The starting design is a 66-residue minibinder whose two helices lie across the strands and adjoining loops of a single-stranded DNA-binding protein from Actinomycetota.

Target sequence: MAGEVSVTIVGNLADDPELRYTQGGVAVVSVRVGSTPRTLNRSTNEWVDGETVWVRCTAWREAAENVAQSLTKGTRVVVTGRLKAPSAYQSAQGEARASLELEIDEIGPSLRYATASITRRSREGGPAQVESPWGEAKASASTADAWANPATQAVDEAPF

Starting design: SPKEEEAALFAAYNRAYDEAWDRYERAVREHGKSKEASDRLFEELMRENDRLWQEFHDRIEARRRQ

This is the structural model for those sequences.
């Protein structure tokens, strides 16, 4: 039996999450994360960006909806999850390759270079929420976050 | 530049991913009335998504070798 490997990846969303639904109404989101390590180049004694590691991360149900409402292209995130097995395949030239794919256990915005406002998700889960996640979610989050998060209130009420 | 080429490959992957989901949704409307049929169509979608993701990585590696 192949064991699952738990990992933590820090990177940036390469594109906006796109929320999709199965026939049975189960929400699913694919989050594509680019993680670019920095390494010391011993030849130049300088820190340089290495090659980007592209990871496809999947979330389901309410987490998928929360991700789609919360994160956008470029957001730096921390993702913890389980590597899907098997991940190995052969290229068209017959060379062994591996792709990285993760089932999300937890995901959140990185606070290393940014702040965040948190809105607690209601348990209502009504279908009326589906038609407005794009426009109304932004407007609602801005208004709702103003009363629940002092940093958001400061942005709304005082110049910076 | 190499970063711009990788971004273009990623964008192509995203378009193919969206098209595969669109095909699944249409197929389900036409042929997926039973749970068994819809589950098969979803499994086919998942396999196609895996193939697209693997192809994307293969193209990235091919570019990096140049």
């Amino acid at each position: 039996m192949a064991g699952e490997v738990s990992v933590t990846i820090v990177g940036n969303l390469a594109d906006d999450p796109e929320l999709r639904y199965t026939q049975g109404g189960v929400a699913v989101v694919s989050v594509r994360v680019g993680s670019t390590p920095r390494t010391l180049n011993r030849s130049t004694n300088e820190w340089v960006d290495g090659e980007t590691v592209w990871v496809r991360c999947t979330a389901w149900r309410e987490a998928a909806e929360n991700v789609a409402q919360s994160l956008t292209k470029g957001t730096r995130v921390v993702v913890t999850g389980r590597l899907k097995a098997p991940s190995a395949y052969q290229s068209a030239q017959g060379e062994a390759r591996a792709s990285l794919e993760l089932e999300i256990d937890e995901i959140g915005p990185s606070l290393r270079y940014a702040t965040a406002s948190i809105t607690r998700r209601s348990r209502e889960g009504g279908p009326a929420q589906v038609e407005s996640p794009w426009g109304e979610a932004k407007a609602s989050a801005s208004t709702a976050d103003a009363w629940a998060n002092p940093a958001t209130q400061a942005v709304d009420e005082a110049p910076f | 530049s190499p970063k711009e080429e990788e971004a273009a490959l990623f964008a192509a992957y995203n378009r193919a991913y969206d098209e595969a989901w669109d095909r699944y949704e249409r197929a389900v409307r036409e042929h997926g009335k039973s749970k068994e049929a819809s589950d098969r169509l979803f499994e086919e979608l998942m396999r196609e998504n895996d193939r697209l993701w693997q192809e994307f990585h293969d193209r990235i590696e091919a570019r990096r070798r140049q």

On helix 1, the binder's F10 sits among target A14, D15, R32 and W54, while its D18, D22 and E25 form salt bridges with target R20. On helix 2, the binder's W53 rests against target R32, W54, V55 and R56, and its D50 pairs with target R56. The charged end of that helix meets target E51, E95 and R97. All structures and binding effects described here are computational estimates that only experiments could confirm. Each mutant is made from, and compared with, the best design so far, called the incumbent, and every replacement is in the binder.

## Y13→E and W53→I

The mutant carrying Y13→E and W53→I is a far poorer predicted binder than the starting design. In the incumbent, Y13 lies against target R32 and hydrogen-bonds to target R56, while W53 covers the neighbouring strand surface and bonds to the backbone of target L100. The mutant cannot be placed reliably, so its contacts are unknown. Removing both rings plausibly leaves this surface poorly covered.

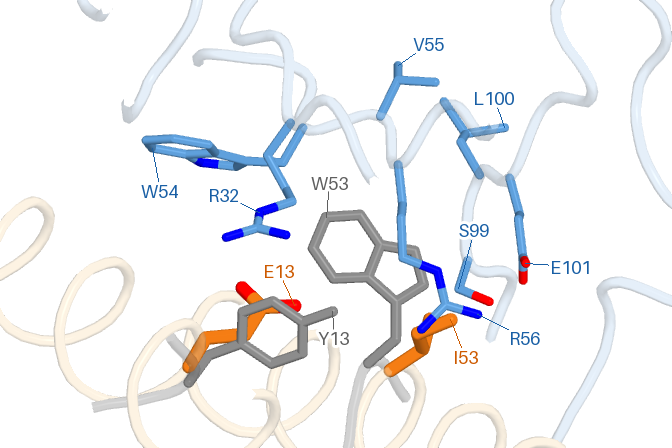
Y13→E and W53→I are laid onto the earlier pose near target R32, W54, R56 and L100, with old side chains in gray, new ones in orange and target residues in blue. In every panel, a dashed line is a polar contact in that particular model; the text goes by what most predictions agree on, which may be fewer bonds.

## D50→F, E61→K and R64→M

With D50→F, E61→K and R64→M, the design is expected to be a much weaker binder. Along helix 2, D50 pairs with target R56, E61 leans on target R97, and R64 both pairs with target E51 and bonds to the backbone of target T52. No dependable pose emerges for the mutant. Lost charge complementarity is a likely cause, since phenylalanine and methionine cannot form salt bridges and lysine would face an arginine.

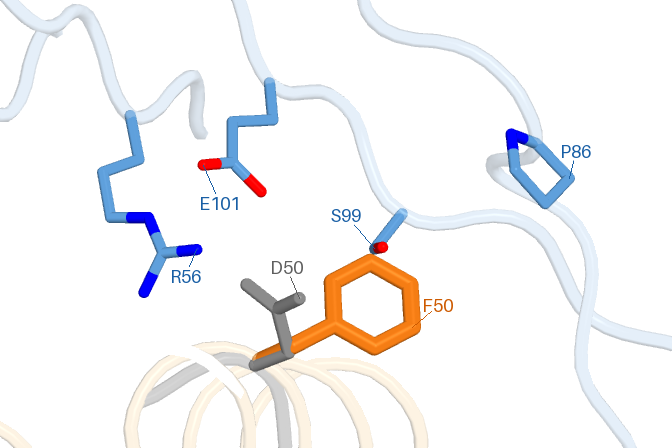
D50→F is overlaid on the earlier pose beside target R56, P86, S99 and E101.

## W21→L and H57→V

Combining W21→L with H57→V gives a much poorer predicted binder. W21 of helix 1 lies over target R20 and V28, and H57 of helix 2 touches target S99 and hydrogen-bonds to the backbone of target W54. The smaller side chains may leave gaps, but the mutant's placement is uncertain and the two effects cannot be separated.

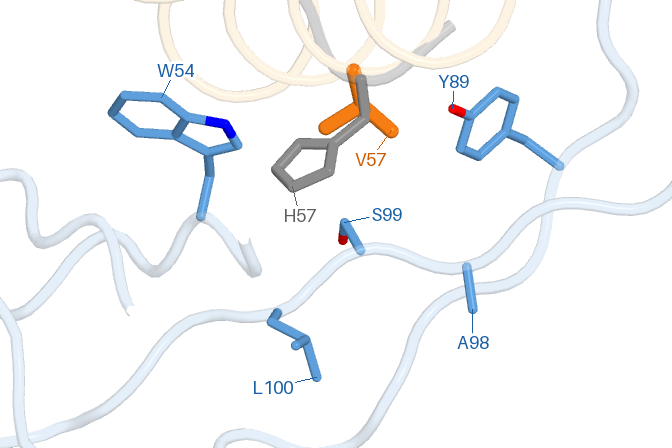
H57→V is shown with target W54, Y89, S99 and L100.

## D18→R and D22→A

The replacements D18→R and D22→A are expected to make a far weaker binder. Both helix 1 aspartates form salt bridges with target R20, although D18 also lies near the like charge of target E18. Arginine could relieve that repulsion, but it would put a positive charge beside target R20 just as alanine removes a negative one. This remains an inference, as the mutant has no trustworthy pose.

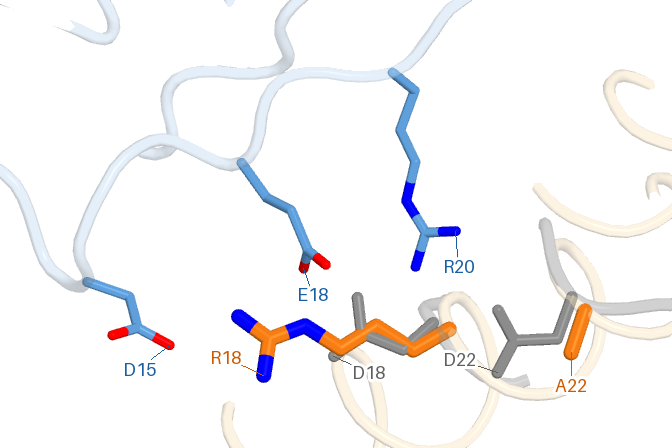
D18→R and D22→A are superimposed on the earlier pose near target D15, E18 and R20.

## N14→E and R65→W

N14→E together with R65→W yields a far poorer predicted binder. N14 hydrogen-bonds to target D15 and R32, while R65, at the end of helix 2, pairs with target E95 close to the positive target R97. The new contacts cannot be assigned, but glutamate may be repelled by target D15, and tryptophan cannot preserve a salt bridge.

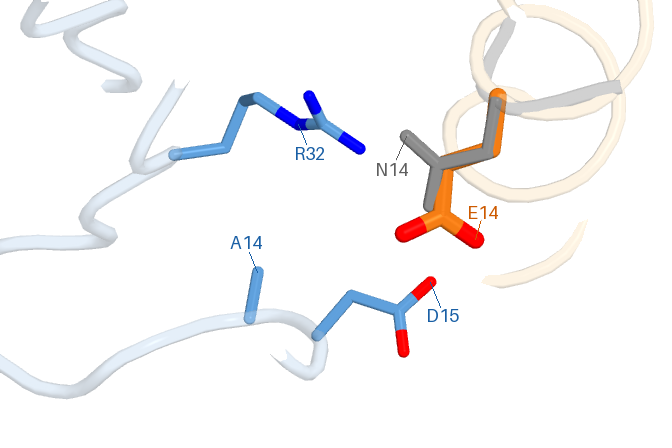
N14→E is laid onto the earlier pose beside target A14, D15 and R32.

## Y17→D and V28→A

The mutant carrying Y17→D and V28→A is a better predicted binder and becomes the incumbent. On helix 1, Y17 rests on target S30, whereas D17 gives up that contact and sits near the like charge of target E18. A28 touches target Q23 as the valine does, and the binder's Y24 gains packing against target T22. That gain may help, but the contacts do not clearly explain the improvement.

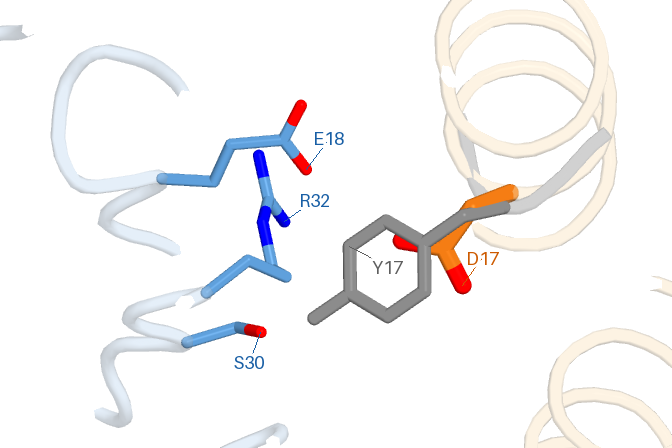
Y17→D is shown with target E18, S30 and R32.

## Y13→Q and W53→Y

With Y13→Q and W53→Y, the design is expected to be a much weaker binder than the new incumbent. Y13 hydrogen-bonds to target R56, and W53 spans target R32, W54, V55, R56 and E101 while bonding to the backbone of target L100. Although glutamine can hydrogen-bond and tyrosine is aromatic, no reliable arrangement results. The site may need the larger ring at position 53, a ring at position 13, or both.

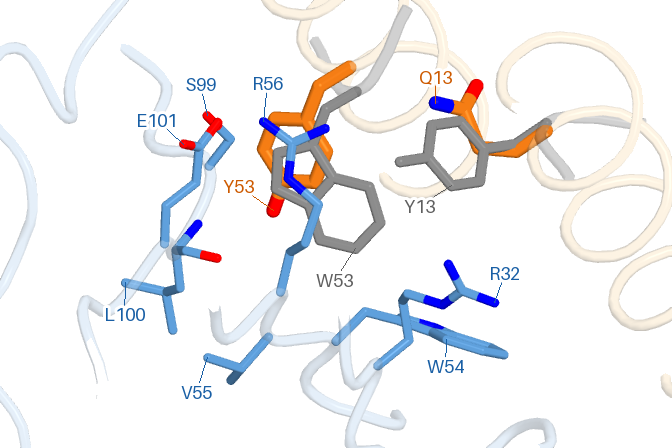
Y13→Q and W53→Y are overlaid on the earlier pose among target R32, W54, R56, L100 and E101.

## I60→R and E61→D

Pairing I60→R with E61→D produces a far poorer predicted binder. Near the end of helix 2, I60 only grazes target W54, and E61 now makes marginal contact with target R97. Such light contacts do not account for so large a loss, and the mutant's position is too uncertain to offer an explanation.

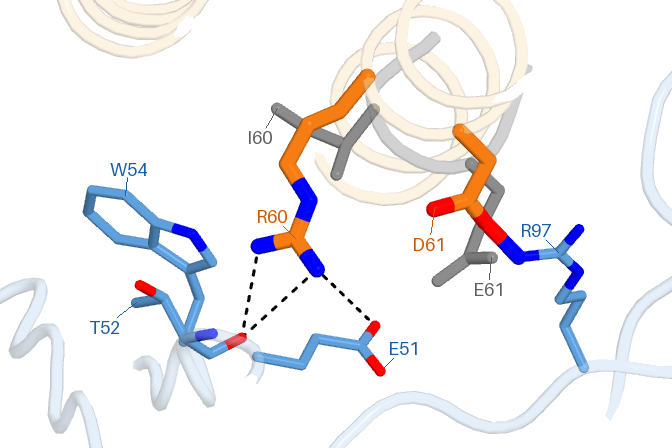
I60→R and E61→D are shown near target E51, T52, W54 and R97.

## F42→L and N49→L

F42→L and N49→L give a comparable predicted binder, and the incumbent stays. On helix 2, F42 contacts target T22 and W60, whereas L42 reaches only the threonine. Position 49 keeps its hydrogen bond to target R56, which uses the binder's backbone and so does not require asparagine. Elsewhere, Y13 loses its bond to target R56 and D22 its salt bridge with target R20, suggesting that these losses are minor or offset.

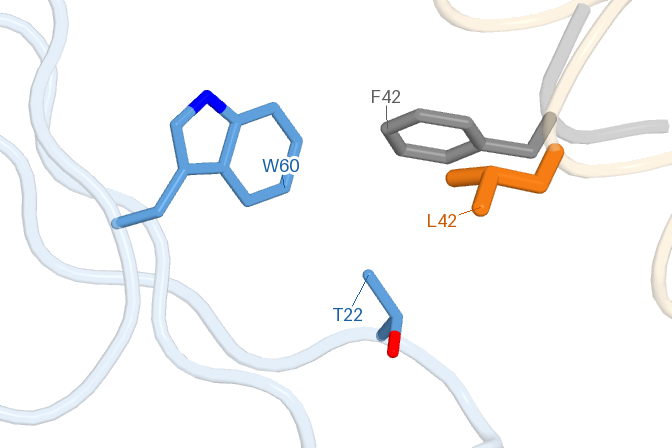
F42→L is shown with target T22 and W60.

## A7→W and N49→L

The replacements A7→W and N49→L are expected to make a stronger binder, and both are carried forward. A7, early in helix 1, has no consistent contact, but W7 reaches target A14 and W54. L49 again keeps the backbone bond to target R56. The binder's W53 gains contact with target S99, while Y13 loses its bond to target R56 and Q54 its packing against target Y89. Extra surface buried by W7 is a plausible explanation, though neither replacement is tested alone.

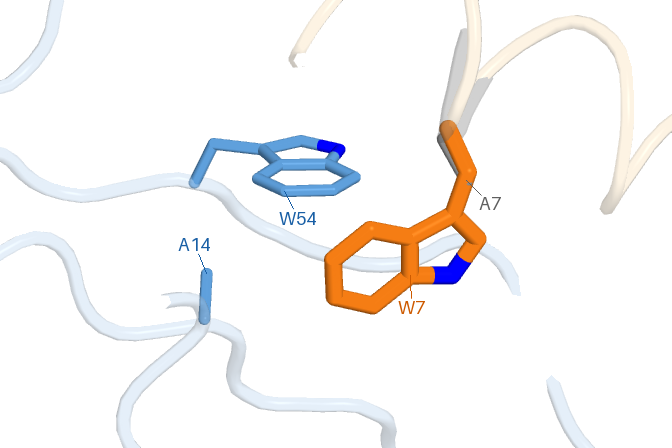
A7→W is shown beside target A14 and W54.

## E6→Y, F10→L and D17→F

Combining E6→Y, F10→L and D17→F gives a much poorer predicted binder. E6 merely brushes target W54 and D17 lies near target E18, but F10 is nested among target A14, D15, R32 and W54. Leucine may fill that space inadequately, although with three replacements and no credible pose the cause remains open.

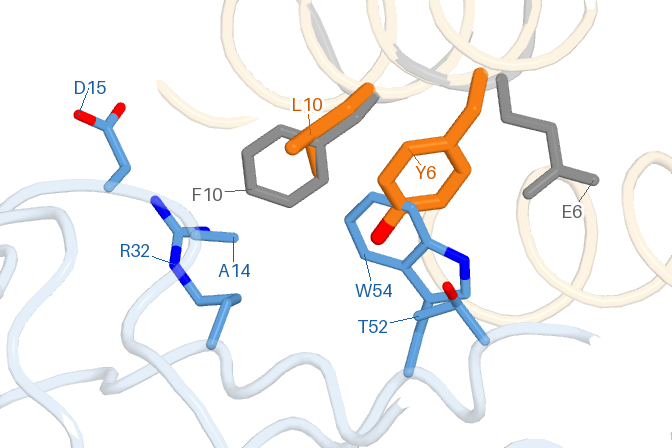
E6→Y and F10→L are laid onto the earlier pose near target A14, D15, R32 and W54.

## F42→I and D50→L

With F42→I and D50→L, the design is expected to be a far weaker binder. I42 keeps the contact with target T22 but loses target W60. L50 gives up the salt bridge with target R56 and only skims that residue and target S87, S99 and E101. Despite new backbone hydrogen bonds to target Q23 and Y89, L49 loses its bond to target R56, and W53 its packing against target R32 and S99. Since the earlier L42 mutant tolerates losing target W60, suspicion falls on the missing salt bridge, but isoleucine may also contribute.

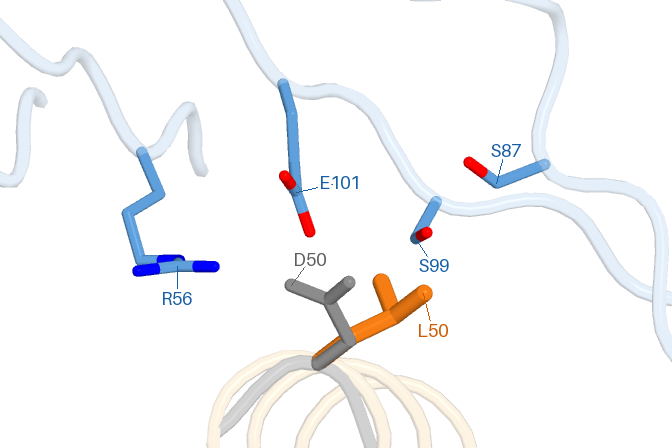
D50→L is shown among target R56, S87, S99 and E101.

## W53→Q and H57→L

The mutant carrying W53→Q and H57→L is a far poorer predicted binder. Q53 preserves the hydrogen bond to the backbone of target L100 but none of the tryptophan's broad packing. L57 still touches target S99, yet neither bonds to nor lies against target W54. New packing of S38 against target Q23 and Q54 against target Y89 does not compensate. The pattern suggests that the ring surface of W53 matters beyond its hydrogen bond, although position 57 may share responsibility.

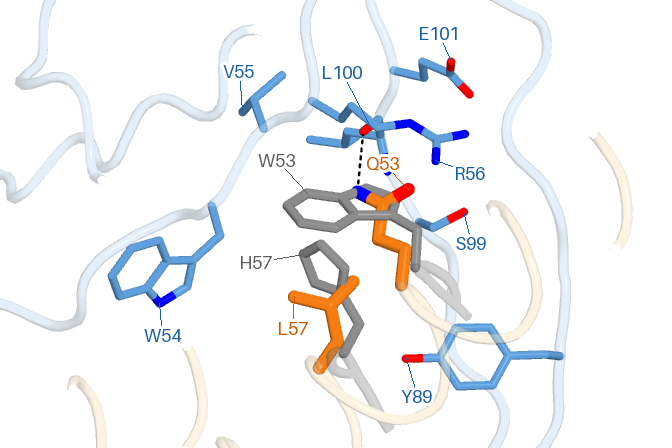
W53→Q and H57→L are shown with target W54, V55, R56, S99 and L100.

## W7→L, Y24→G and F56→L

Together, W7→L, Y24→G and F56→L are expected to make a much weaker binder. W7 and F56 contact target W54 from different helices, and Y24 rests on target T22 while bonding to the backbone of target Q23. The mutant finds no well-defined position. Lost aromatic packing is a likely reason, and glycine may also destabilize helix 1.

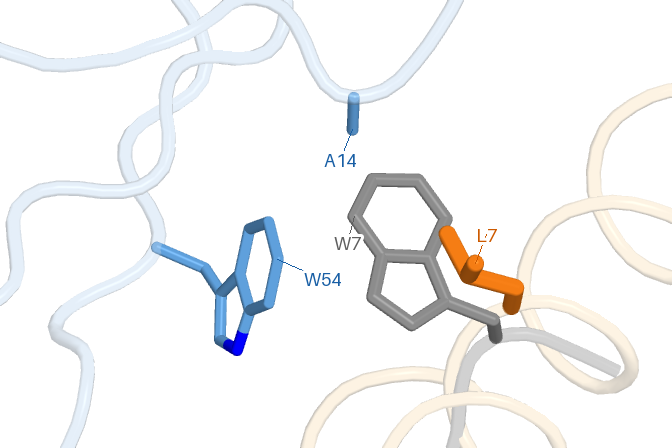
W7→L is shown next to target A14 and W54.

## N14→L, K33→G and H57→I

Combining N14→L, K33→G and H57→I gives a better predicted binder, and all three enter the incumbent. L14 packs against target D15 and R32 in place of the asparagine's hydrogen bonds. In the binder's loop, K33 has no lasting contact and G33 just reaches target Q23. I57 stays against target W54 but loses the histidine's bond to that residue's backbone and its contact with target S99.

Elsewhere, Q54 and D58 gain packing against target Y89 and S91 respectively, W53 leaves target S99, and D22 and E25 lose their salt bridges with target R20. Nonpolar packing may avoid the cost of stripping water from polar groups, but no replacement is isolated, and valine and leucine at position 57 both occur in much poorer predicted binders.

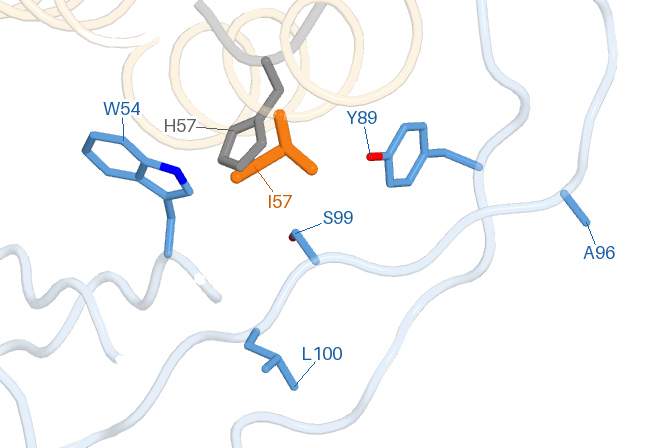
H57→I is shown with target W54, Y89, S99 and L100.

## D17→F and I60→K

With D17→F and I60→K, the design is expected to be a far weaker binder. In this incumbent D17 forms a salt bridge with target R32, while I60 lightly touches target W54. The mutant cannot be positioned with confidence. Phenylalanine would remove the salt bridge, but a positive charge at position 60 also accompanies an earlier large loss, so either replacement could be responsible.

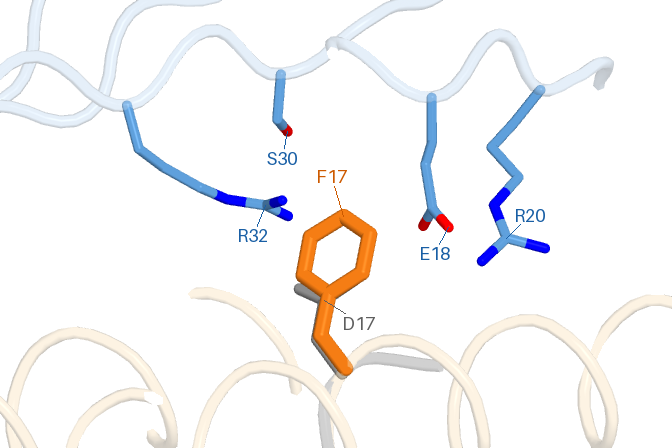
D17→F is overlaid on the earlier pose near target E18, R20, S30 and R32.

## What the target favors

The best design overall carries A7→W, N14→L, Y17→D, V28→A, K33→G, N49→L and H57→I. It is a far better predicted binder than the starting design, and its interface is modelled with confidence.

Final design: SPKEEEWALFAAYLRADDEAWDRYERAAREHGGSKEASDRLFEELMRELDRLWQEFIDRIEARRRQ

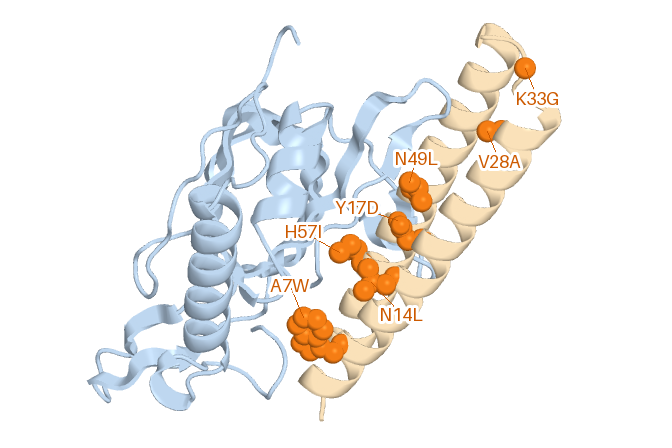
The whole final complex is shown with the target in pale blue, the binder in pale orange and side chains that differ from the start as orange spheres.

Because every mutant combines replacements, preferences at single positions are inferences. The predictions favor broad nonpolar cover around target W54, supplied by the binder's aromatic W7, F10, W53 and F56 and its aliphatic I57, with Y13 and L14 against target R32. They also favor keeping the rings of W21 and Y24 along the stretch from target R20 to Q23. Around this packing, they favor acidic side chains at binder positions 17, 18 and 50, facing target R32, R20 and R56 respectively, along with E61 facing target R97 and R64 facing target E51.

Binder positions 42 and 49 appear to accept leucine, and the salt bridges from D22 and E25 seem dispensable. The predictions argue against shrinking the central aromatic residues, making position 17 or 50 hydrophobic, and introducing positive charge at position 18, 60 or 61.